# How a three-helix minibinder reads the surface of a gp6-like connector protein

The surface covered here is a mixed patch of a phage gp6-like head-tail connector protein. Its middle is fairly hydrophobic, with V65, I67 and A105 close together. Acidic residues (E54, D102, D106) sit around that middle, and farther along lie a second hydrophobic area near L142 and L193 and another acid, D192. Several loops at the site also expose backbone that a side chain can hydrogen-bond to.

The binder is a 78-residue minibinder of three helices. Helices 1 and 2 make most of the contacts, and helix 3 adds F69 against the target's I198. Structures and outcomes alike are computer predictions; nothing here was measured in a lab.

Target: MTDLVTVYEYKDAEGMRGEKDDDRLGVIVPQVSDLVKKYCGTSFVDYFSTNKVETFNIDDLFTQVIILSESPVTAVDKVEERTAYSEAYSELTTSNYEYYFDSAADGVVRTTKNGEKRSWAKGMGAVRITYNAGYASTPRDLQLAIHDLITYYMKDEHKMRQSLGGASLQNQGTSGNRNSTDFPDHIKRVLDLHRVVI

Starting design: HRRSDDDRFRFEYLLSRMKRFYRRMRRRAKGGGSNEMYEFYKRFLRLMRKMFRNGGSIDDLLELVREFFRQLMELARR

The predicted pose of the binder on its target:
């Protein structure tokens, strides 16, 4: 859990001096980081150096590819499979040609020794994958957008403290459903761009 | 429109929405065709990345995502 920018970085970029705003920034900066991660659906920086362990339910006999949730995947460290909920995980290896990582889509493909695709074991938690993903540091263009968003909340033109806090607490949703608080329709350009919706 | 400093946000957001949609539709698909859906997803990821690299507008990228959603839903229904 790493904030996308620091209070120091924000203050330096904005030319702020003194400690007048440090308490507010200490609250807003982490909340904006969490908001950006929730809306973008990736942590960007949390799993670059620290593994993510992700468990997958396999609901049918035809699933051959598992798509990892963080992007971009930089390394797949361990792929584990169990044939029944009651069984221990067995580690699969590329040296036995048991899976292939497809970086084009962050997909892990179950394979045979002949390089052919095969199905994953069916079951609750049938597959557990340990991997790294994201960036060592927040990309520059994302930093600039985050700084603008922090400035928006620091100006507090619409009592955004409650809304931001609510969005942070409610933004733990599943794919396709947002737990975010709807912001007023005339919210600043950054939030409108953040809400690009299909 | 020229690419703005927020374009990276919107691009990453669109890619994330495509991934989440693919995972949901794959789970709802009831049988064969899972490889066809995966190759389709990869094709659209390439198109999105190429368009973004070449300075394509966010509106163009959004239209590409809408087409991806429409076609993937058709694939999942078969």

Each mutant below is compared with the reference, meaning the best design so far.

## Helix 1 along the I67–S71 stretch

The first mutant was K19Y/R20H. In the starting design, K19 packed against the target's I67 and S69, hydrogen-bonded to S71 and to the backbone of L68 and E70, and formed a salt bridge with D106. R20 only grazed Y39, C40 and G41.

This mutant is predicted to bind more weakly, so the start remained the reference. Neither new side chain could be placed reliably. A likely factor is that tyrosine has no positive charge to offer D106, though R20H changed alongside it.

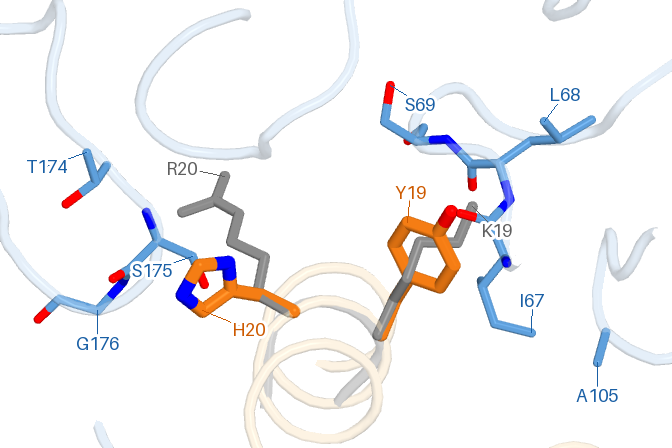
Old side chains in gray and new ones in orange for K19Y/R20H, laid onto the earlier design's pose, with target residues including I67, S69 and L68 in blue. In every panel, a dashed line is a polar contact in that particular model; the text follows the consensus of the predictions, so the two can differ.

Next came L14V/R26K. L14 had no steady contact with the target, while R26 formed a salt bridge with D60 and a hydrogen bond to T63.

Computed binding was essentially unchanged, and the reference stayed. V14 still made no steady contact, and K26 only brushed T63. Lysine keeps the positive charge, which may be why the thinner contact cost so little.

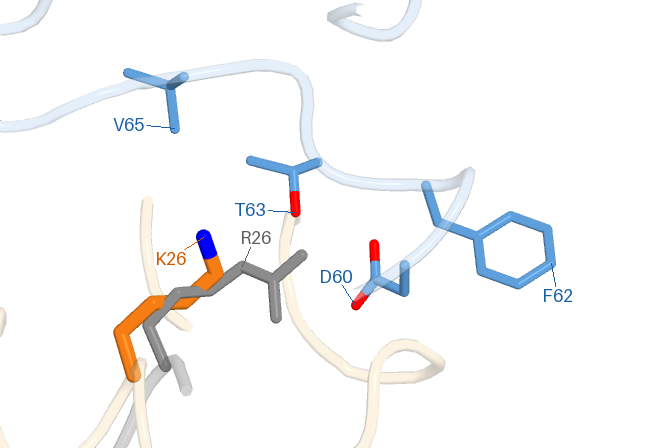
R26K beside the target's D60, F62, T63 and V65.

## Helix 1 beside Y135 and L193

E12A/Y13I altered two neighbors. E12 hydrogen-bonded to the target's Y135; Y13 lay at the margin of C40 and H194.

The calculation rated this mutant level with the reference, which was kept. A12 lost the bond to Y135, and R10 no longer packed on L193, but I13 now packed on C40. That hydrophobic contact possibly offset the losses.

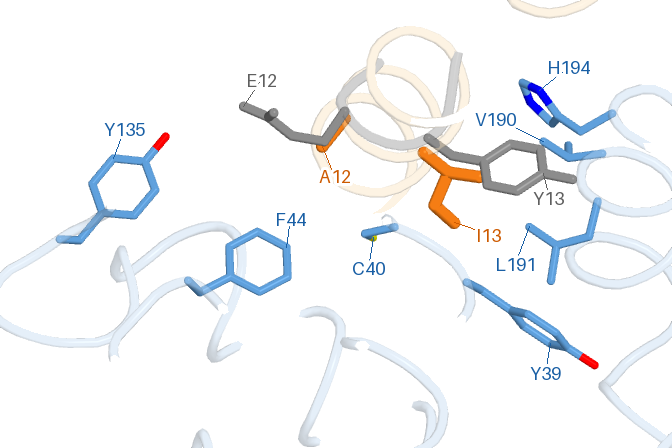
E12A/Y13I near the target's C40, Y135, V190 and H194.

R10L/E12A removed the same glutamate together with R10, which packed on the target's L193.

Again there was no real change in expected affinity, and the reference held. L10 packed on V190 instead, while A12 made no steady contact. One hydrophobic contact replacing another may explain the even result.

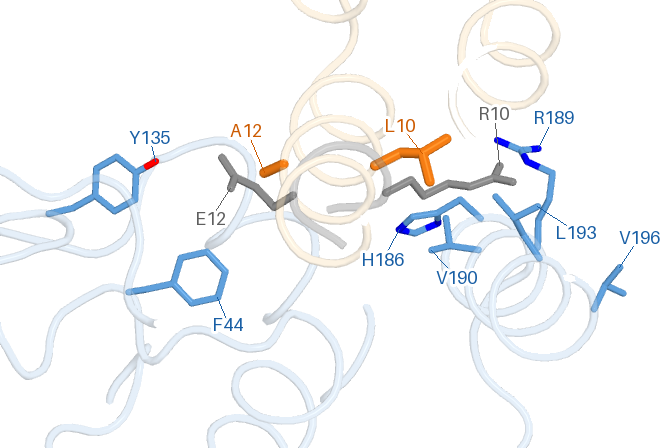
R10L/E12A near the target's Y135, V190 and L193.

## Y38 over the V65–I67 strand

F9M/Y38R touched both ends of the interface. F9 packed on the target's L142. Y38, on helix 2, packed on V65, I67 and A105 and hydrogen-bonded to D102.

The mutant is strongly disfavored by the calculation and was dropped. No trustworthy position emerged for either new residue. Arginine lacks the aromatic ring that covered this hydrophobic patch, a plausible part of the loss, but F9M may share the blame.

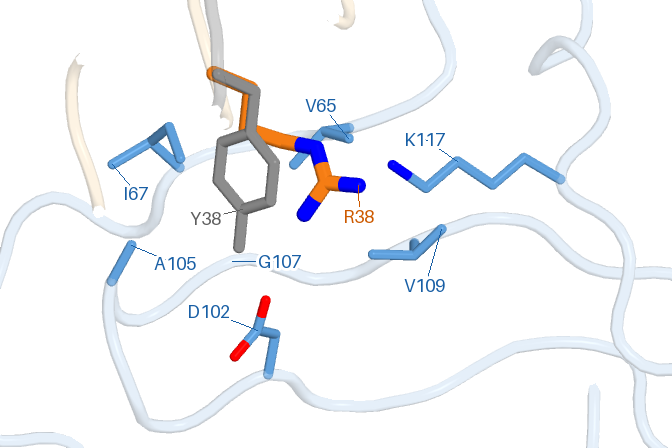
Y38R laid onto the earlier design's pose, with the target's V65, I67, D102 and A105.

Y38F/L62I made a gentler change at the same tyrosine, keeping the ring but removing the hydroxyl. L62, on helix 3, had no steady target contact.

Computed binding went down sharply, and the reference was retained. The model did not settle either side chain, so new contacts cannot be read. Phenylalanine cannot hydrogen-bond to D102 through its side chain, which may have mattered, though L62I was not tested apart from it.

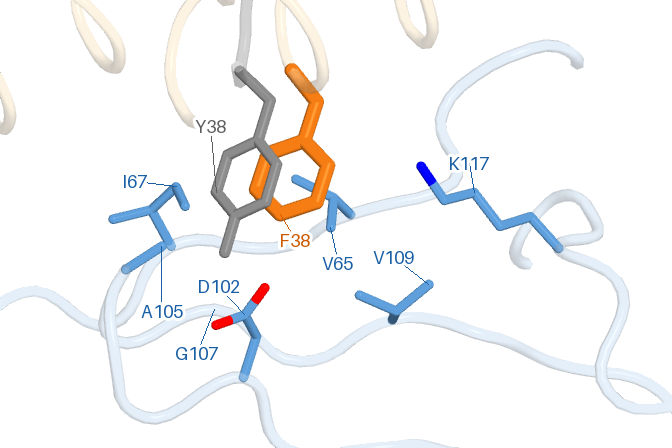
Y38F near the target's V65, I67, D102 and A105.

Y38S/R66F took away the ring and kept a small hydroxyl. R66, on helix 3, had only a marginal contact with the target's I198.

This one is expected to be a weaker binder, by a plain margin, and was not carried forward. Both replacements were left without a dependable placement. Serine is probably too small to cover V65, I67 and A105 as tyrosine did, although R66F clouds the comparison.

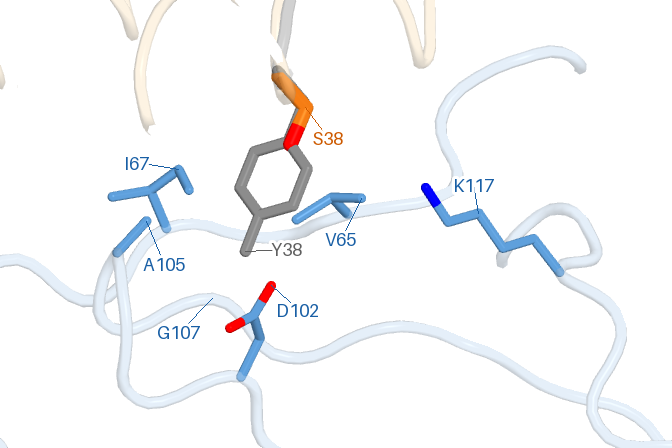
Y38S laid onto the earlier design's pose, with the target's V65, I67, D102 and A105.

## Helix 1 near I67, helix 2 near A104

F21E/Y22V changed adjacent residues on helix 1. F21 had no steady target contact, and Y22 packed on the target's I67.

The pair is predicted to bind much more tightly, and this mutant became the new reference. Yet V22 only skimmed I67, and E21 touched nothing steadily. Elsewhere, Y13 packed on V190, and R26 gave up D60 and T63 for a hydrogen bond to the backbone of V65. R10 also moved near the like-charged R189. These contacts do not account for so large a gain, nor do they show which mutation drove it.

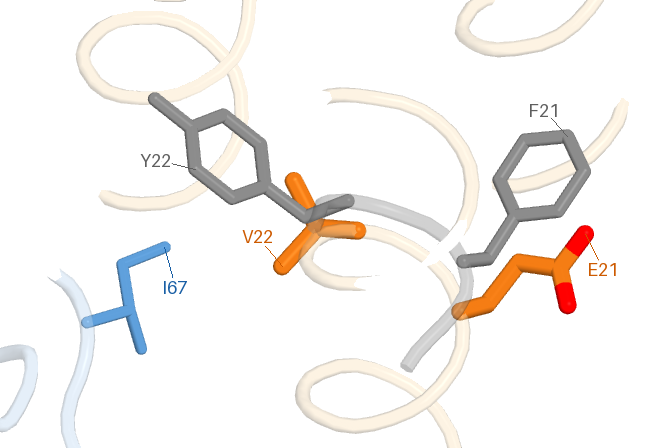
F21E/Y22V beside the target's I67.

L14W/R49K was built on that reference. L14 still had no steady target contact, and R49 hydrogen-bonded to the backbone of A104.

Affinity is expected to be greatly reduced, so the reference stood. K49 kept the bond to A104's backbone and W14 found no steady contact, but the binder shifted, and F9 lost its packing on L142 and Y13 its packing on V190. Tryptophan's bulk may have forced the shift.

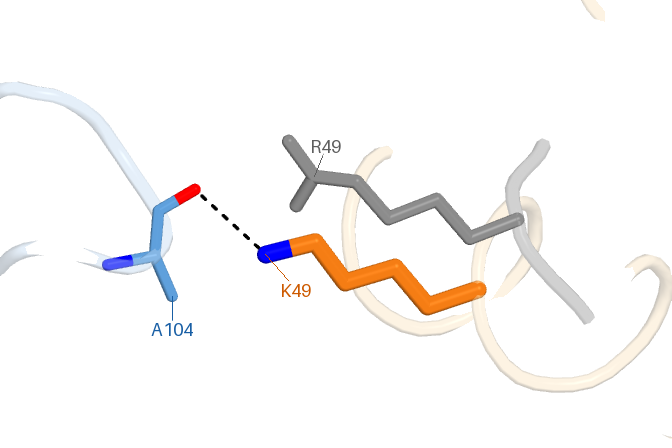
R49K at the target's A104.

R26K/R49K repeated the R49 change with a different partner. R26 now hydrogen-bonded to the backbone of V65 and packed on V65 and I67.

Computed binding barely moved, and the reference stayed in place. K26 kept the backbone bond and the packing on I67, while K49 scarcely met A104. V22 gained packing on I67, but R20 lost a hydrogen bond to the backbone of C40. Retained positive charge is a reasonable explanation for the tolerance. The result also makes R49K a less likely culprit in the L14W pair.

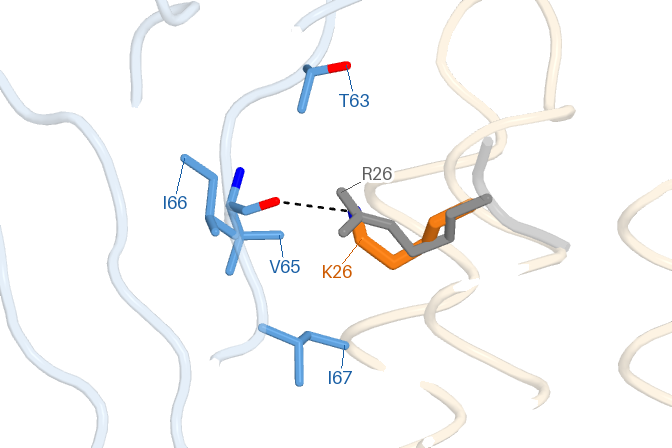
R26K near the target's T63, V65 and I67.

## From L142 across to F62

F9M/K19Y joined two mutations already seen with other partners. F9 packed on the target's L142 and V190, and its backbone hydrogen-bonded to D141. K19 held its salt bridge with D106, its hydrogen bonds to S71 and the backbone of L68 and E70, and its packing on I67, S69 and D106.

The mutant is predicted to bind far more weakly, and the reference was unchanged. Neither new residue had a position worth interpreting. Losing lysine's charge beside D106 could again contribute, but the pair cannot divide the damage between its members.

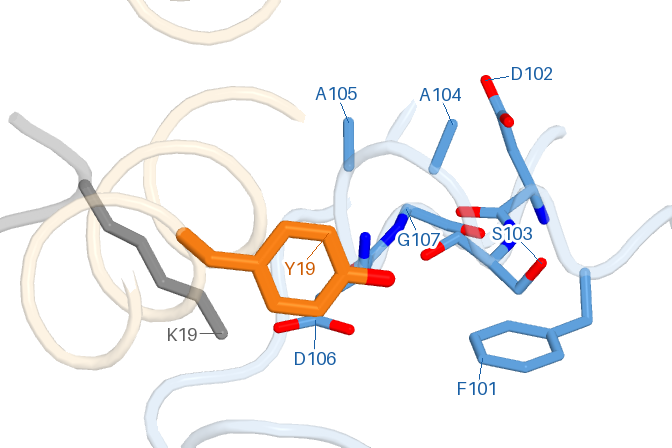
K19Y laid onto the earlier design's pose, near the target's D102, A105 and D106.

R28L/G32N lay toward the end of helix 1 and the start of helix 2. R28 had no steady target contact, and G32 came only slightly near F62.

This combination is favored by the calculation, a clear improvement, and it became the reference. Locally little changed: L28 remained without steady contact and N32 stayed at the fringe of F62. The binder shifted, however, with F9 packing on the target's F44 and D6 on D141 despite their like charges. R10 moved away from R189, while Y13 lost V190 and S16 lost its bond to C40's backbone. The mixed exchange gives no clear cause.

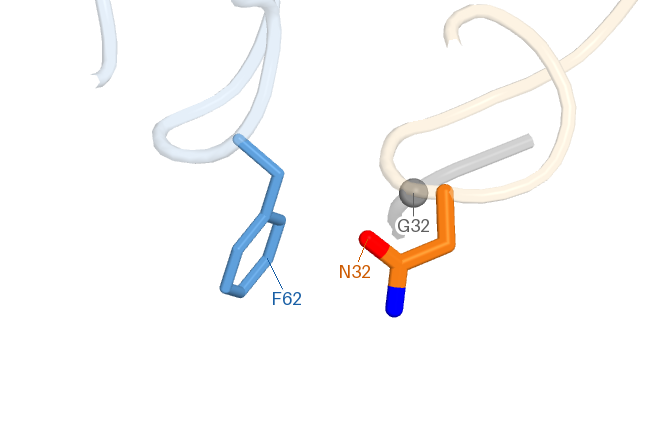
G32N beside the target's F62.

## Charges at D141 and D192, and the strand again

D6Y/R17Y changed two charged residues. D6 packed on the target's D141, and R17 formed a salt bridge with D192 while lying near the like-charged R195.

Computed binding fell heavily, and the reference was kept. The model gave no firm location for either tyrosine. Tyrosine cannot replace arginine's charge opposite D192, a probable contributor, though D6Y was never separated from it.

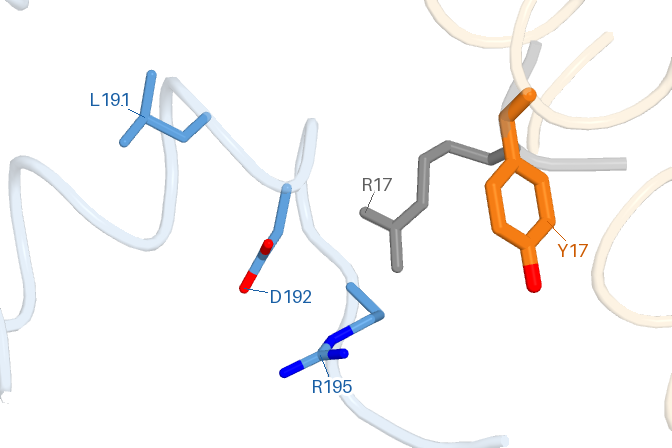
R17Y laid onto the earlier design's pose, with the target's L191, D192 and R195.

R20A/Y38F returned to two familiar positions. R20 hydrogen-bonded to the backbone of Y39; Y38 packed on V65, I67, A105 and G107 and hydrogen-bonded to D102.

The mutant is expected to be a plainly weaker binder and was set aside. F38 preserved all the packing but lost the bond to D102, and A20 made no steady contact. Farther off, R10 lost a salt bridge with D141. The missing polar contacts likely hurt, in shares that remain unknown.

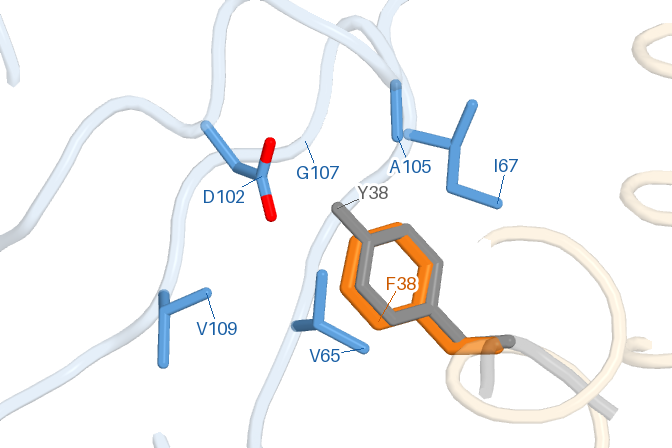
Y38F over the target's V65, I67, D102, A105 and G107.

R20M/A76L kept a long side chain at position 20 but removed its charge. R20 again bonded to Y39's backbone, and A76, on helix 3, had no steady target contact.

Affinity is predicted to drop severely, leaving the reference as it was. M20 packed on V65, D102 and A105, and L76 still touched nothing steadily. The binder shifted, and F9 lost its packing on F44 and Y135. The new hydrophobic contact evidently did not compensate in the model, perhaps because of that lost packing.

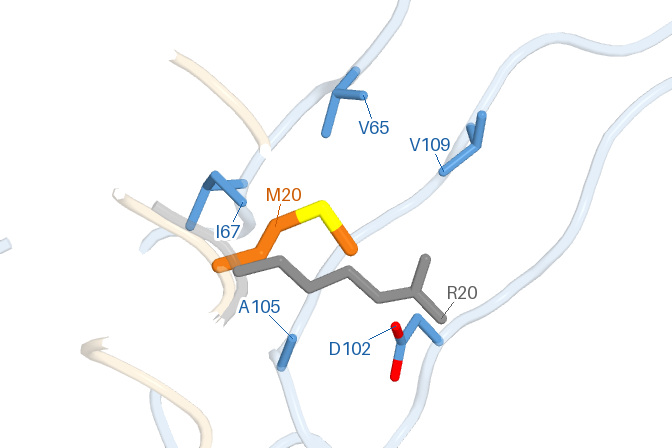
R20M near the target's V65, D102 and A105, with the old binder laid onto the new pose.

## What this target wants from a binder

The best design overall carries F21E/Y22V/R28L/G32N and is predicted to bind far more tightly than the start.

Final design: HRRSDDDRFRFEYLLSRMKREVRRMRRLAKGNGSNEMYEFYKRFLRLMRKMFRNGGSIDDLLELVREFFRQLMELARR

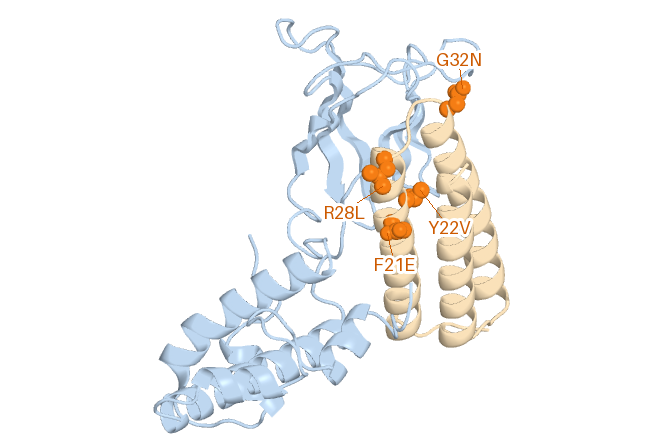
The whole final complex, with the target in pale blue, the binder in pale orange, and the side chains that differ from the start as orange spheres.

The predictions favor a tyrosine at position 38, covering V65, I67 and A105 while hydrogen-bonding to D102. Arginine, serine and phenylalanine all fared worse there, always with a second mutation present. They also favor lysine at 19, near D106 and the S69–S71 loop; tyrosine failed there in both pairings.

At position 9, phenylalanine suits the hydrophobic area around L142, and methionine did badly in both of its pairs. R17 opposite D192 and R20 near Y39 look worth keeping, though every test of them was paired. R23, E39 and K42 also make salt bridges in the final model, with E54, K117 and D102, but were never varied.

Other positions are more forgiving. R26K was tolerated twice, and E12A twice, despite the lost bond to Y135. R49K was neutral beside R26K, which leaves L14W as the likelier problem in its own pair, so bulk at 14 is best avoided.

Finally, the two gains came from mutations with little direct target contact. The predictions favor keeping both pairs whole, since neither was split and the contacts do not explain them.